# Fitting a minibinder to a Hyphomicrobiales transcriptional regulator

This site poses a problem of shallow grip. On this transcriptional regulator from Hyphomicrobiales, a largely helical patch of small nonpolar side chains lies among charged ones, so a binder must cover the first kind while accommodating the second. All structures and outcomes here are computed, and none reflects a measured affinity.

Target: MAEGQTIGDRVKAIRIDLGMSQQDIADRLGMSLRAWQKMERDEGTPSGETLLLFEKLGINPGWVLAGLGPKLMYEEPAIQVPQGVDVVLFQRVGDTVQTVFIECKQRPPQRALLAETANFYNELLSLVTDVRDEAVVEALIPVVRSRFKERLAKAEPGTGKRSAS

Starting binder, 80 residues: SSPEEVYERLARMPNSQLRIWAHVIRRLMRYGKFTLEEVLRILSAIMDAGAPNEEIFAYVRRVVRRGQRERRRRSGRRRR

In silico complex, binder last:
Amino acid sequence: MAEGQTIGDRVKAIRIDLGMSQQDIADRLGMSLRAWQKMERDEGTPSGETLLLFEKLGINPGWVLAGLGPKLMYEEPAIQVPQGVDVVLFQRVGDTVQTVFIECKQRPPQRALLAETANFYNELLSLVTDVRDEAVVEALIPVVRSRFKERLAKAEPGTGKRSAS
Amino acid sequence: SSPEEVYERLARMPNSQLRIWAHVIRRLMRYGKFTLEEVLRILSAIMDAGAPNEEIFAYVRRVVRRGQRERRRRSGRRRR
């Protein structure tokens, strides 16, 4: 969860993402375990010194304080600047969309097939933080498929099935 | 509940709620080391309990911590 509700939630998220125990990150930052634990419980706001230590680790202080900008200062998420779509995921989505049309005994024109593939893909992007998290994407494909199939079942033949403009 | 029943329940949720469940799935798989089948059973149990959103993460954290403690006891020890 990139935008935790509190500063404590966000510093905890950072520690967990780095794979560190509370002791590990406190040691890495040169602070006491107790000070780190207090920060995770929102029993104190990070000092300027602590924020500078976050910067040295590449962690964006604006994200820690307010959830603003990227979590890491020197990395861009892959999904922010794609060279296009994730081709492998898009192909899987296209296969899924085609399978659902077959199950519903519909033969959409190619434009409709492409439009629904793009809609499905964009819906997945809206639900996950990082499409490279294959396990989460795998778990959500059947969910989005169920939504799509239900939508097709409600659209009688000859009405709204050509969702391309 | 069957996997398909869980997927259909998730599919009927608004996106804001489904994003919460996507995060739950991520935590269970990444930190809990649960398989997808196990995750679906855990989701079904949480949904059946009717837990409000603020309690979902607390429950997930307990489940993950319990599994981590169990794995530690069985595998011996973490180094200091």

Initially, the binder's first helix meets target Pro142 and Val143, and its second runs across target Leu127, Ala135, Val136 and Ala139. Hydrogen bonds reach target Ser126 and Arg147. Each design below makes substitutions in the running best binder and is compared with it.

## 1. Binder positions 27 and 31

Arginine 27 to valine and tyrosine 31 to phenylalanine both alter helix 2, where the arginine grazes target Ile16 and the tyrosine has no steady partner. Predicted binding is about unchanged, so the starting binder stays. In a shifted pose, Val27 brushes target Leu65 and Phe31 remains unengaged.

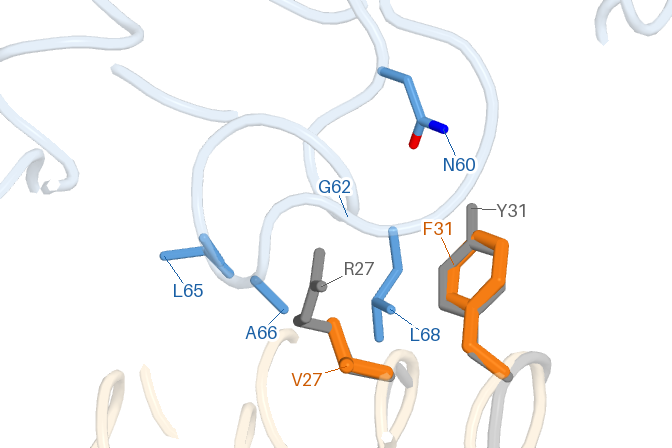
Arginine 27 to valine and tyrosine 31 to phenylalanine near target Leu65 and Ala66, with old side chains gray, new ones orange and target residues blue. Here and below, any dashes link polar atoms that lie close in one sampled model; the discussion ignores those that don't recur across predictions.

## 2. Binder positions 23 and 43

Histidine 23 to glutamate (helix 2) and leucine 43 to isoleucine (helix 3) replace residues with no lasting target contact. Computed binding goes up, and both carry forward. Neither new residue engages the target, and binder Arg26 loses its salt bridge to target Asp133 as the pose moves. The contacts do not explain the gain.

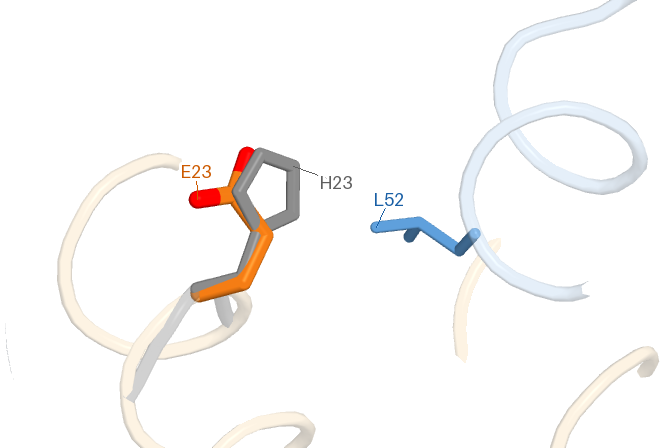
Histidine 23 to glutamate, shown with target Leu52.

## 3. Binder positions 25 and 57

Isoleucine 25 to valine shortens a helix 2 residue resting on target Val136 and Ala139, while phenylalanine 57 to tyrosine alters an unengaged one in helix 4. The design comes out behind in the prediction and is dropped. Val25 only skims Ala139, and Tyr57 meets target Gly19. Thinner coverage of the nonpolar patch may contribute.

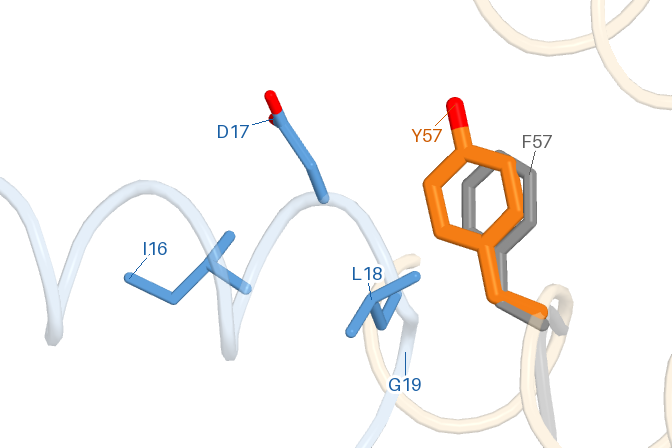
Phenylalanine 57 to tyrosine beside target residues Ile16 to Gly19.

## 4. Binder positions 25 and 29

Isoleucine 25 to valine returns, now with methionine 29 to arginine, at a helix 2 position lying against target Ala135. The pair is predicted to stabilize the complex and enters the running best.

Val25 sits against target Ala139. Arg29 keeps the Ala135 contact, hydrogen-bonds to that residue's backbone and forms a salt bridge with target Glu138, which binder Leu36 now also touches. Arginine plausibly suits this edge because its stem covers nonpolar surface while its tip reaches polar partners. Valine appears in both a loss and a gain, which points toward the arginine without isolating it.

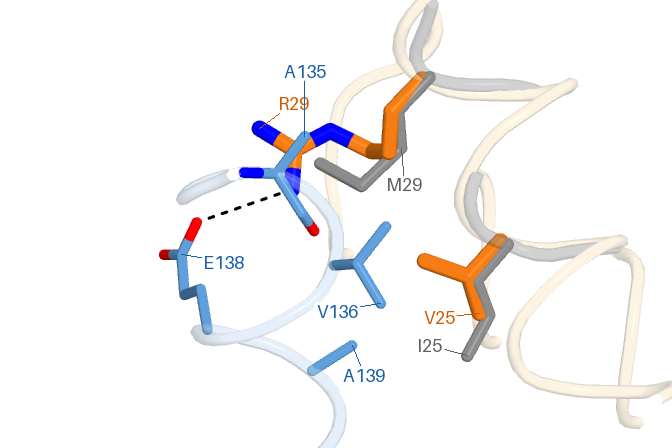
Isoleucine 25 to valine and methionine 29 to arginine with target Ala135, Val136, Glu138 and Ala139.

## 5. Binder positions 7, 10 and 26

The substitutions are tyrosine 7 to leucine, leucine 10 to methionine and arginine 26 to methionine. In helix 1, Tyr7 covers target Pro142 and Val143, and Leu10 shares Val143; Arg26 touches target Val136. Predicted binding is far weaker, and the design is discarded. It has no reliable placement, so the damage cannot be traced to a particular contact.

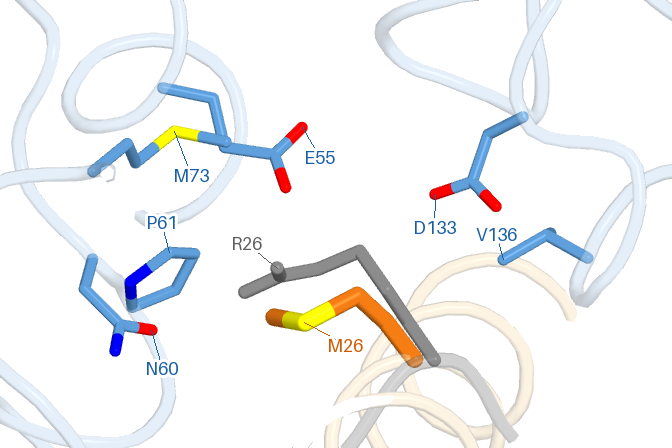
Arginine 26 to methionine, overlaid on the earlier pose near target Asp133 and Val136.

## 6. Binder positions 7, 30 and 60

Tyrosine 7 to lysine removes the ring from target Pro142 and Val143. With it come arginine 30 to methionine, which replaces a slight contact with target Asp133, and valine 60 to isoleucine, at an unengaged helix 4 position. Computed binding goes down sharply, and none is kept. The binder's position is again uncertain. Losing Tyr7 is a suspect common to designs 5 and 6.

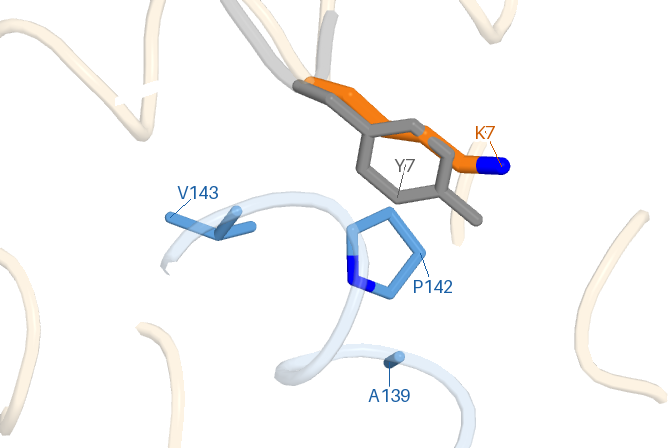
Tyrosine 7 to lysine, overlaid on the earlier pose by target Ala139, Pro142 and Val143.

## 7. Binder positions 19, 23 and 29

Helix 2 receives arginine 19 to histidine, glutamate 23 to isoleucine and arginine 29 to lysine. Arg19 contacts target Ser126 and Leu127, Glu23 is unpaired, and Arg29 holds target Ala135 and Glu138. The design is predicted to bind much more weakly and is set aside.

His19 preserves the old contacts and Ile23 makes none. Lys29 still touches Ala135 but loses the hydrogen bond and salt bridge, suggesting that positive charge alone cannot replace arginine's branched tip. Binder Ala22 also leaves target Leu140, while binder Arg26 regains target Asp133.

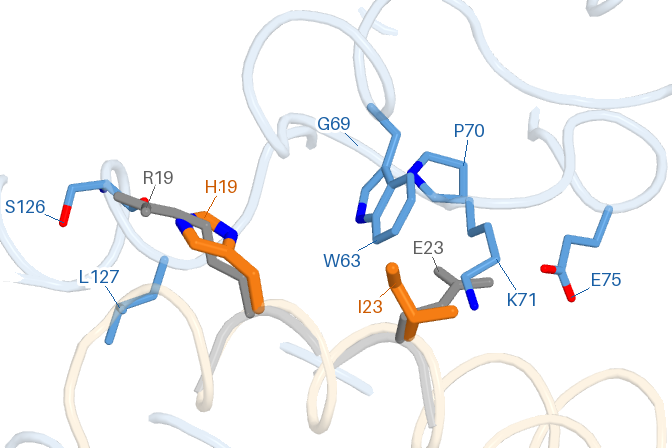
Arginine 19 to histidine and glutamate 23 to isoleucine, with target residues including Trp63, Ser126 and Leu127.

## 8. Binder positions 25 and 54

Valine 25 to methionine lengthens the side chain over target Ala139, and glutamate 54 to threonine changes an unpaired helix 4 residue. Predicted binding is weaker, leaving the running best in place. Met25 extends to target Leu140 and Thr54 grazes target Leu18, but binder Arg29 loses its hydrogen bond to target Ala135. The longer side chain may nudge the helix out of position.

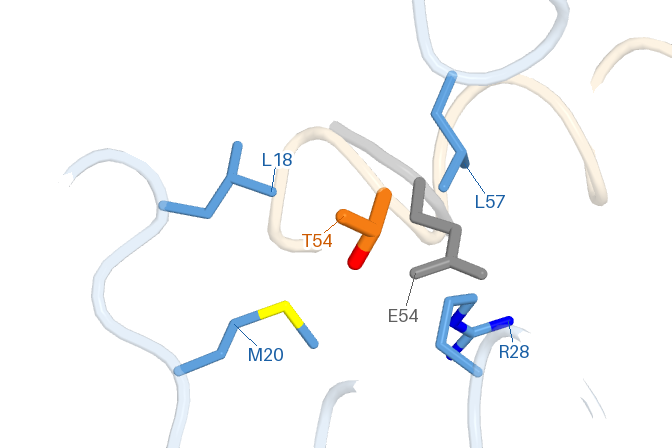
Glutamate 54 to threonine near target Leu18, Met20, Arg28 and Leu57.

## 9. Binder positions 22, 23 and 25

Alanine 22 to valine and valine 25 to isoleucine add bulk over target Leu140 and Ala139 respectively, while glutamate 23 to histidine reverts an unpaired residue. The prediction comes out roughly level, and nothing is adopted. Val22 and Ile25 keep the same partners, His23 finds none, and binder Arg19 slips off target Leu127. Modest branched side chains seem tolerated here.

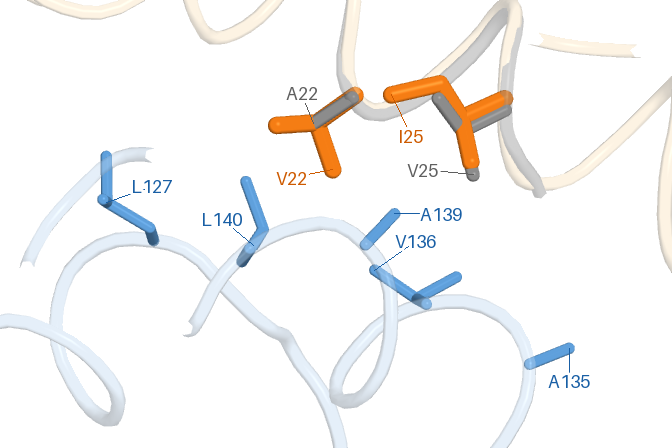
Alanine 22 to valine and valine 25 to isoleucine with target Val136, Ala139 and Leu140.

## 10. Binder positions 31, 39 and 57

Tyrosine 31 to isoleucine and valine 39 to alanine (helix 3) change residues without steady partners. Phenylalanine 57 to tyrosine alters a ring that brushes target Ala66 and Leu68. Predicted binding is stronger, and all three join the running best.

Ile31 and Ala39 remain unengaged. In the new pose, Tyr57 lies against target Asp24, on a helix distant in sequence from the main patch, and binder Arg30 gains target Ala135. A hydroxyl-bearing ring may suit that polar surface, but the same substitution was part of design 3, so any benefit probably depends on context.

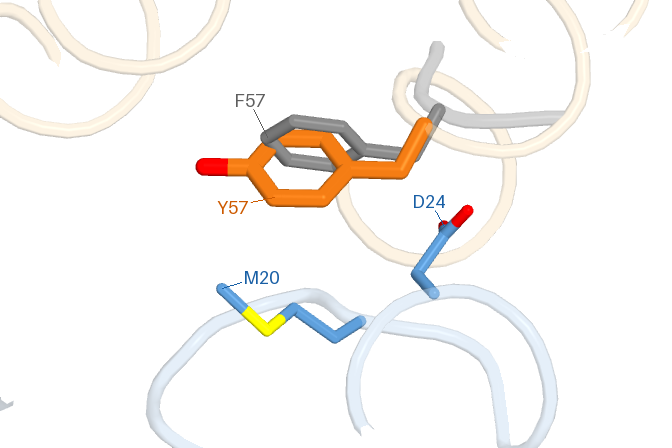
Phenylalanine 57 to tyrosine beside target Met20 and Asp24.

## 11. Binder positions 7 and 23

Tyrosine 7 to arginine changes the cover over target Pro142 and Val143. Glutamate 23 to alanine removes a side chain that by now forms a salt bridge with target Arg28. The pair is predicted to destabilize the complex and is dropped. Arg7 reaches the same partners, Ala23 has none, and binder Arg26 pairs with target Asp133. The missing ring or the lost Arg28 bridge could be responsible.

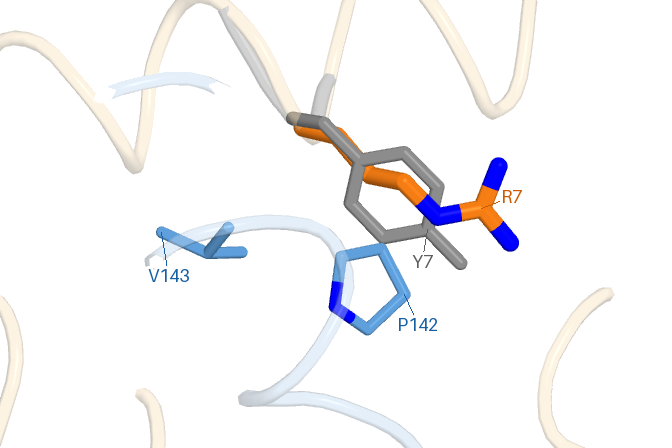
Tyrosine 7 to arginine over target Pro142 and Val143.

## 12. Binder positions 11, 18 and 30

This design combines alanine 11 to glutamate, leucine 18 to isoleucine and arginine 30 to glutamate. Ala11's backbone hydrogen-bonds to target Arg147, Leu18 nestles among target Leu127, Leu140 and Val143, and Arg30 touches target Ala135 and pairs with target Asp133. The design comes out far behind in the prediction and is discarded. No dependable pose emerges. Repulsion between Glu30 and Asp133 and a poorer fit at position 18 are both plausible causes.

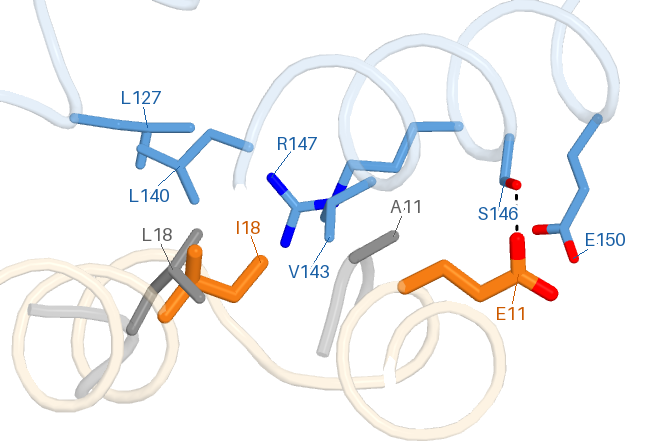
Leucine 18 to isoleucine and alanine 11 to glutamate with target Leu127, Leu140, Val143 and Arg147.

## 13. Binder positions 7 and 13

Tyrosine 7 to valine shrinks the residue on target Pro142 and Val143. Methionine 13 to arginine alters a loop residue whose backbone bonds to target Arg147. Computed binding goes down, so neither is retained. Both new residues keep the old partners. Valine may cover less surface, or Arg13 may sit uncomfortably near the like-charged Arg147.

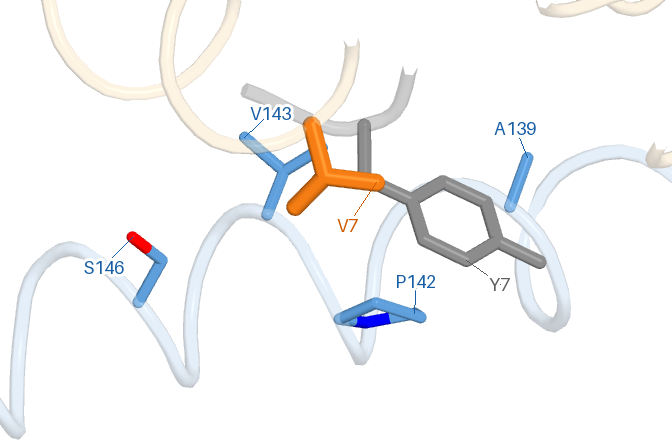
Tyrosine 7 to valine near target Ala139, Pro142, Val143 and Ser146.

## 14. Binder positions 23 and 54

Glutamate 23 to glutamine neutralizes the partner of target Arg28, and glutamate 54 to tyrosine puts a ring at an unengaged position. Predicted binding is essentially the same, and the running best stands. Gln23 moves to target Tyr74 and Glu76. Tyr54 meets target Met20, Leu57 and Arg28, hydrogen-bonding to the last. These and other new contacts may simply offset the lost bridge.

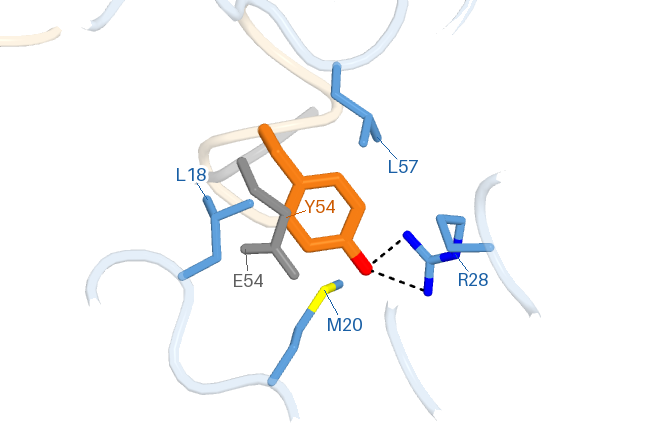
Glutamate 54 to tyrosine among target Leu18, Met20, Arg28 and Leu57.

## 15. Binder positions 29 and 57

Arginine 29 to methionine and tyrosine 57 to phenylalanine restore the starting residues, replacing the partners of target Ala135 and Glu138 and of target Asp24 respectively. The design is predicted to bind far more weakly and is not kept. Met29 retains only nonpolar contact with Ala135, Phe57 disengages, and binder Arg30 leaves Ala135. The polar groups probably matter, though their shares cannot be separated.

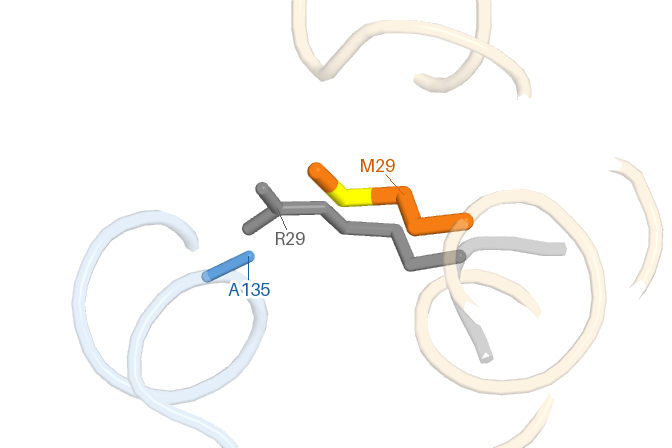
Arginine 29 to methionine beside target Ala135.

## What this target wants

Design 10 is the overall best, with a confidently modelled interface and far stronger predicted binding than the start. It carries Glu23, Val25, Arg29, Ile31, Ala39, Ile43 and Tyr57.

Final binder: SSPEEVYERLARMPNSQLRIWAEVVRRLRRIGKFTLEEALRIISAIMDAGAPNEEIYAYVRRVVRRGQRERRRRSGRRRR

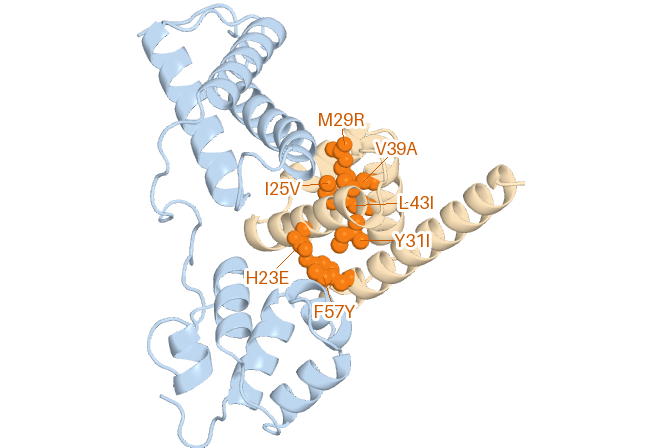
The whole final complex, with the target pale blue, the binder pale orange and side chains that differ from the start as orange spheres.

The predictions favor a nonpolar center. Binder Tyr7, Leu10 and Leu18 surround target Val143, and compact side chains at binder positions 22 and 25 cover target Leu140 and Ala139. The backbones of binder residues 11 and 13, along with Asn15, hold target Arg147.

At the rim, they favor complementary charge, with binder Arg29 against target Glu138 and the Ala135 backbone, and binder Arg30 against target Asp133. On the second target patch, binder Tyr57 meets Asp24, binder Arg61 pairs with Asp24 and Asp27, and binder Glu23 pairs with Arg28, although that bridge appears replaceable.

The predictions argue against replacing binder Tyr7, using lysine or methionine at 29, lengthening 25 to methionine, or removing the positive charge at 30. Every such design fell behind, but always with other substitutions present, so each warning remains an inference.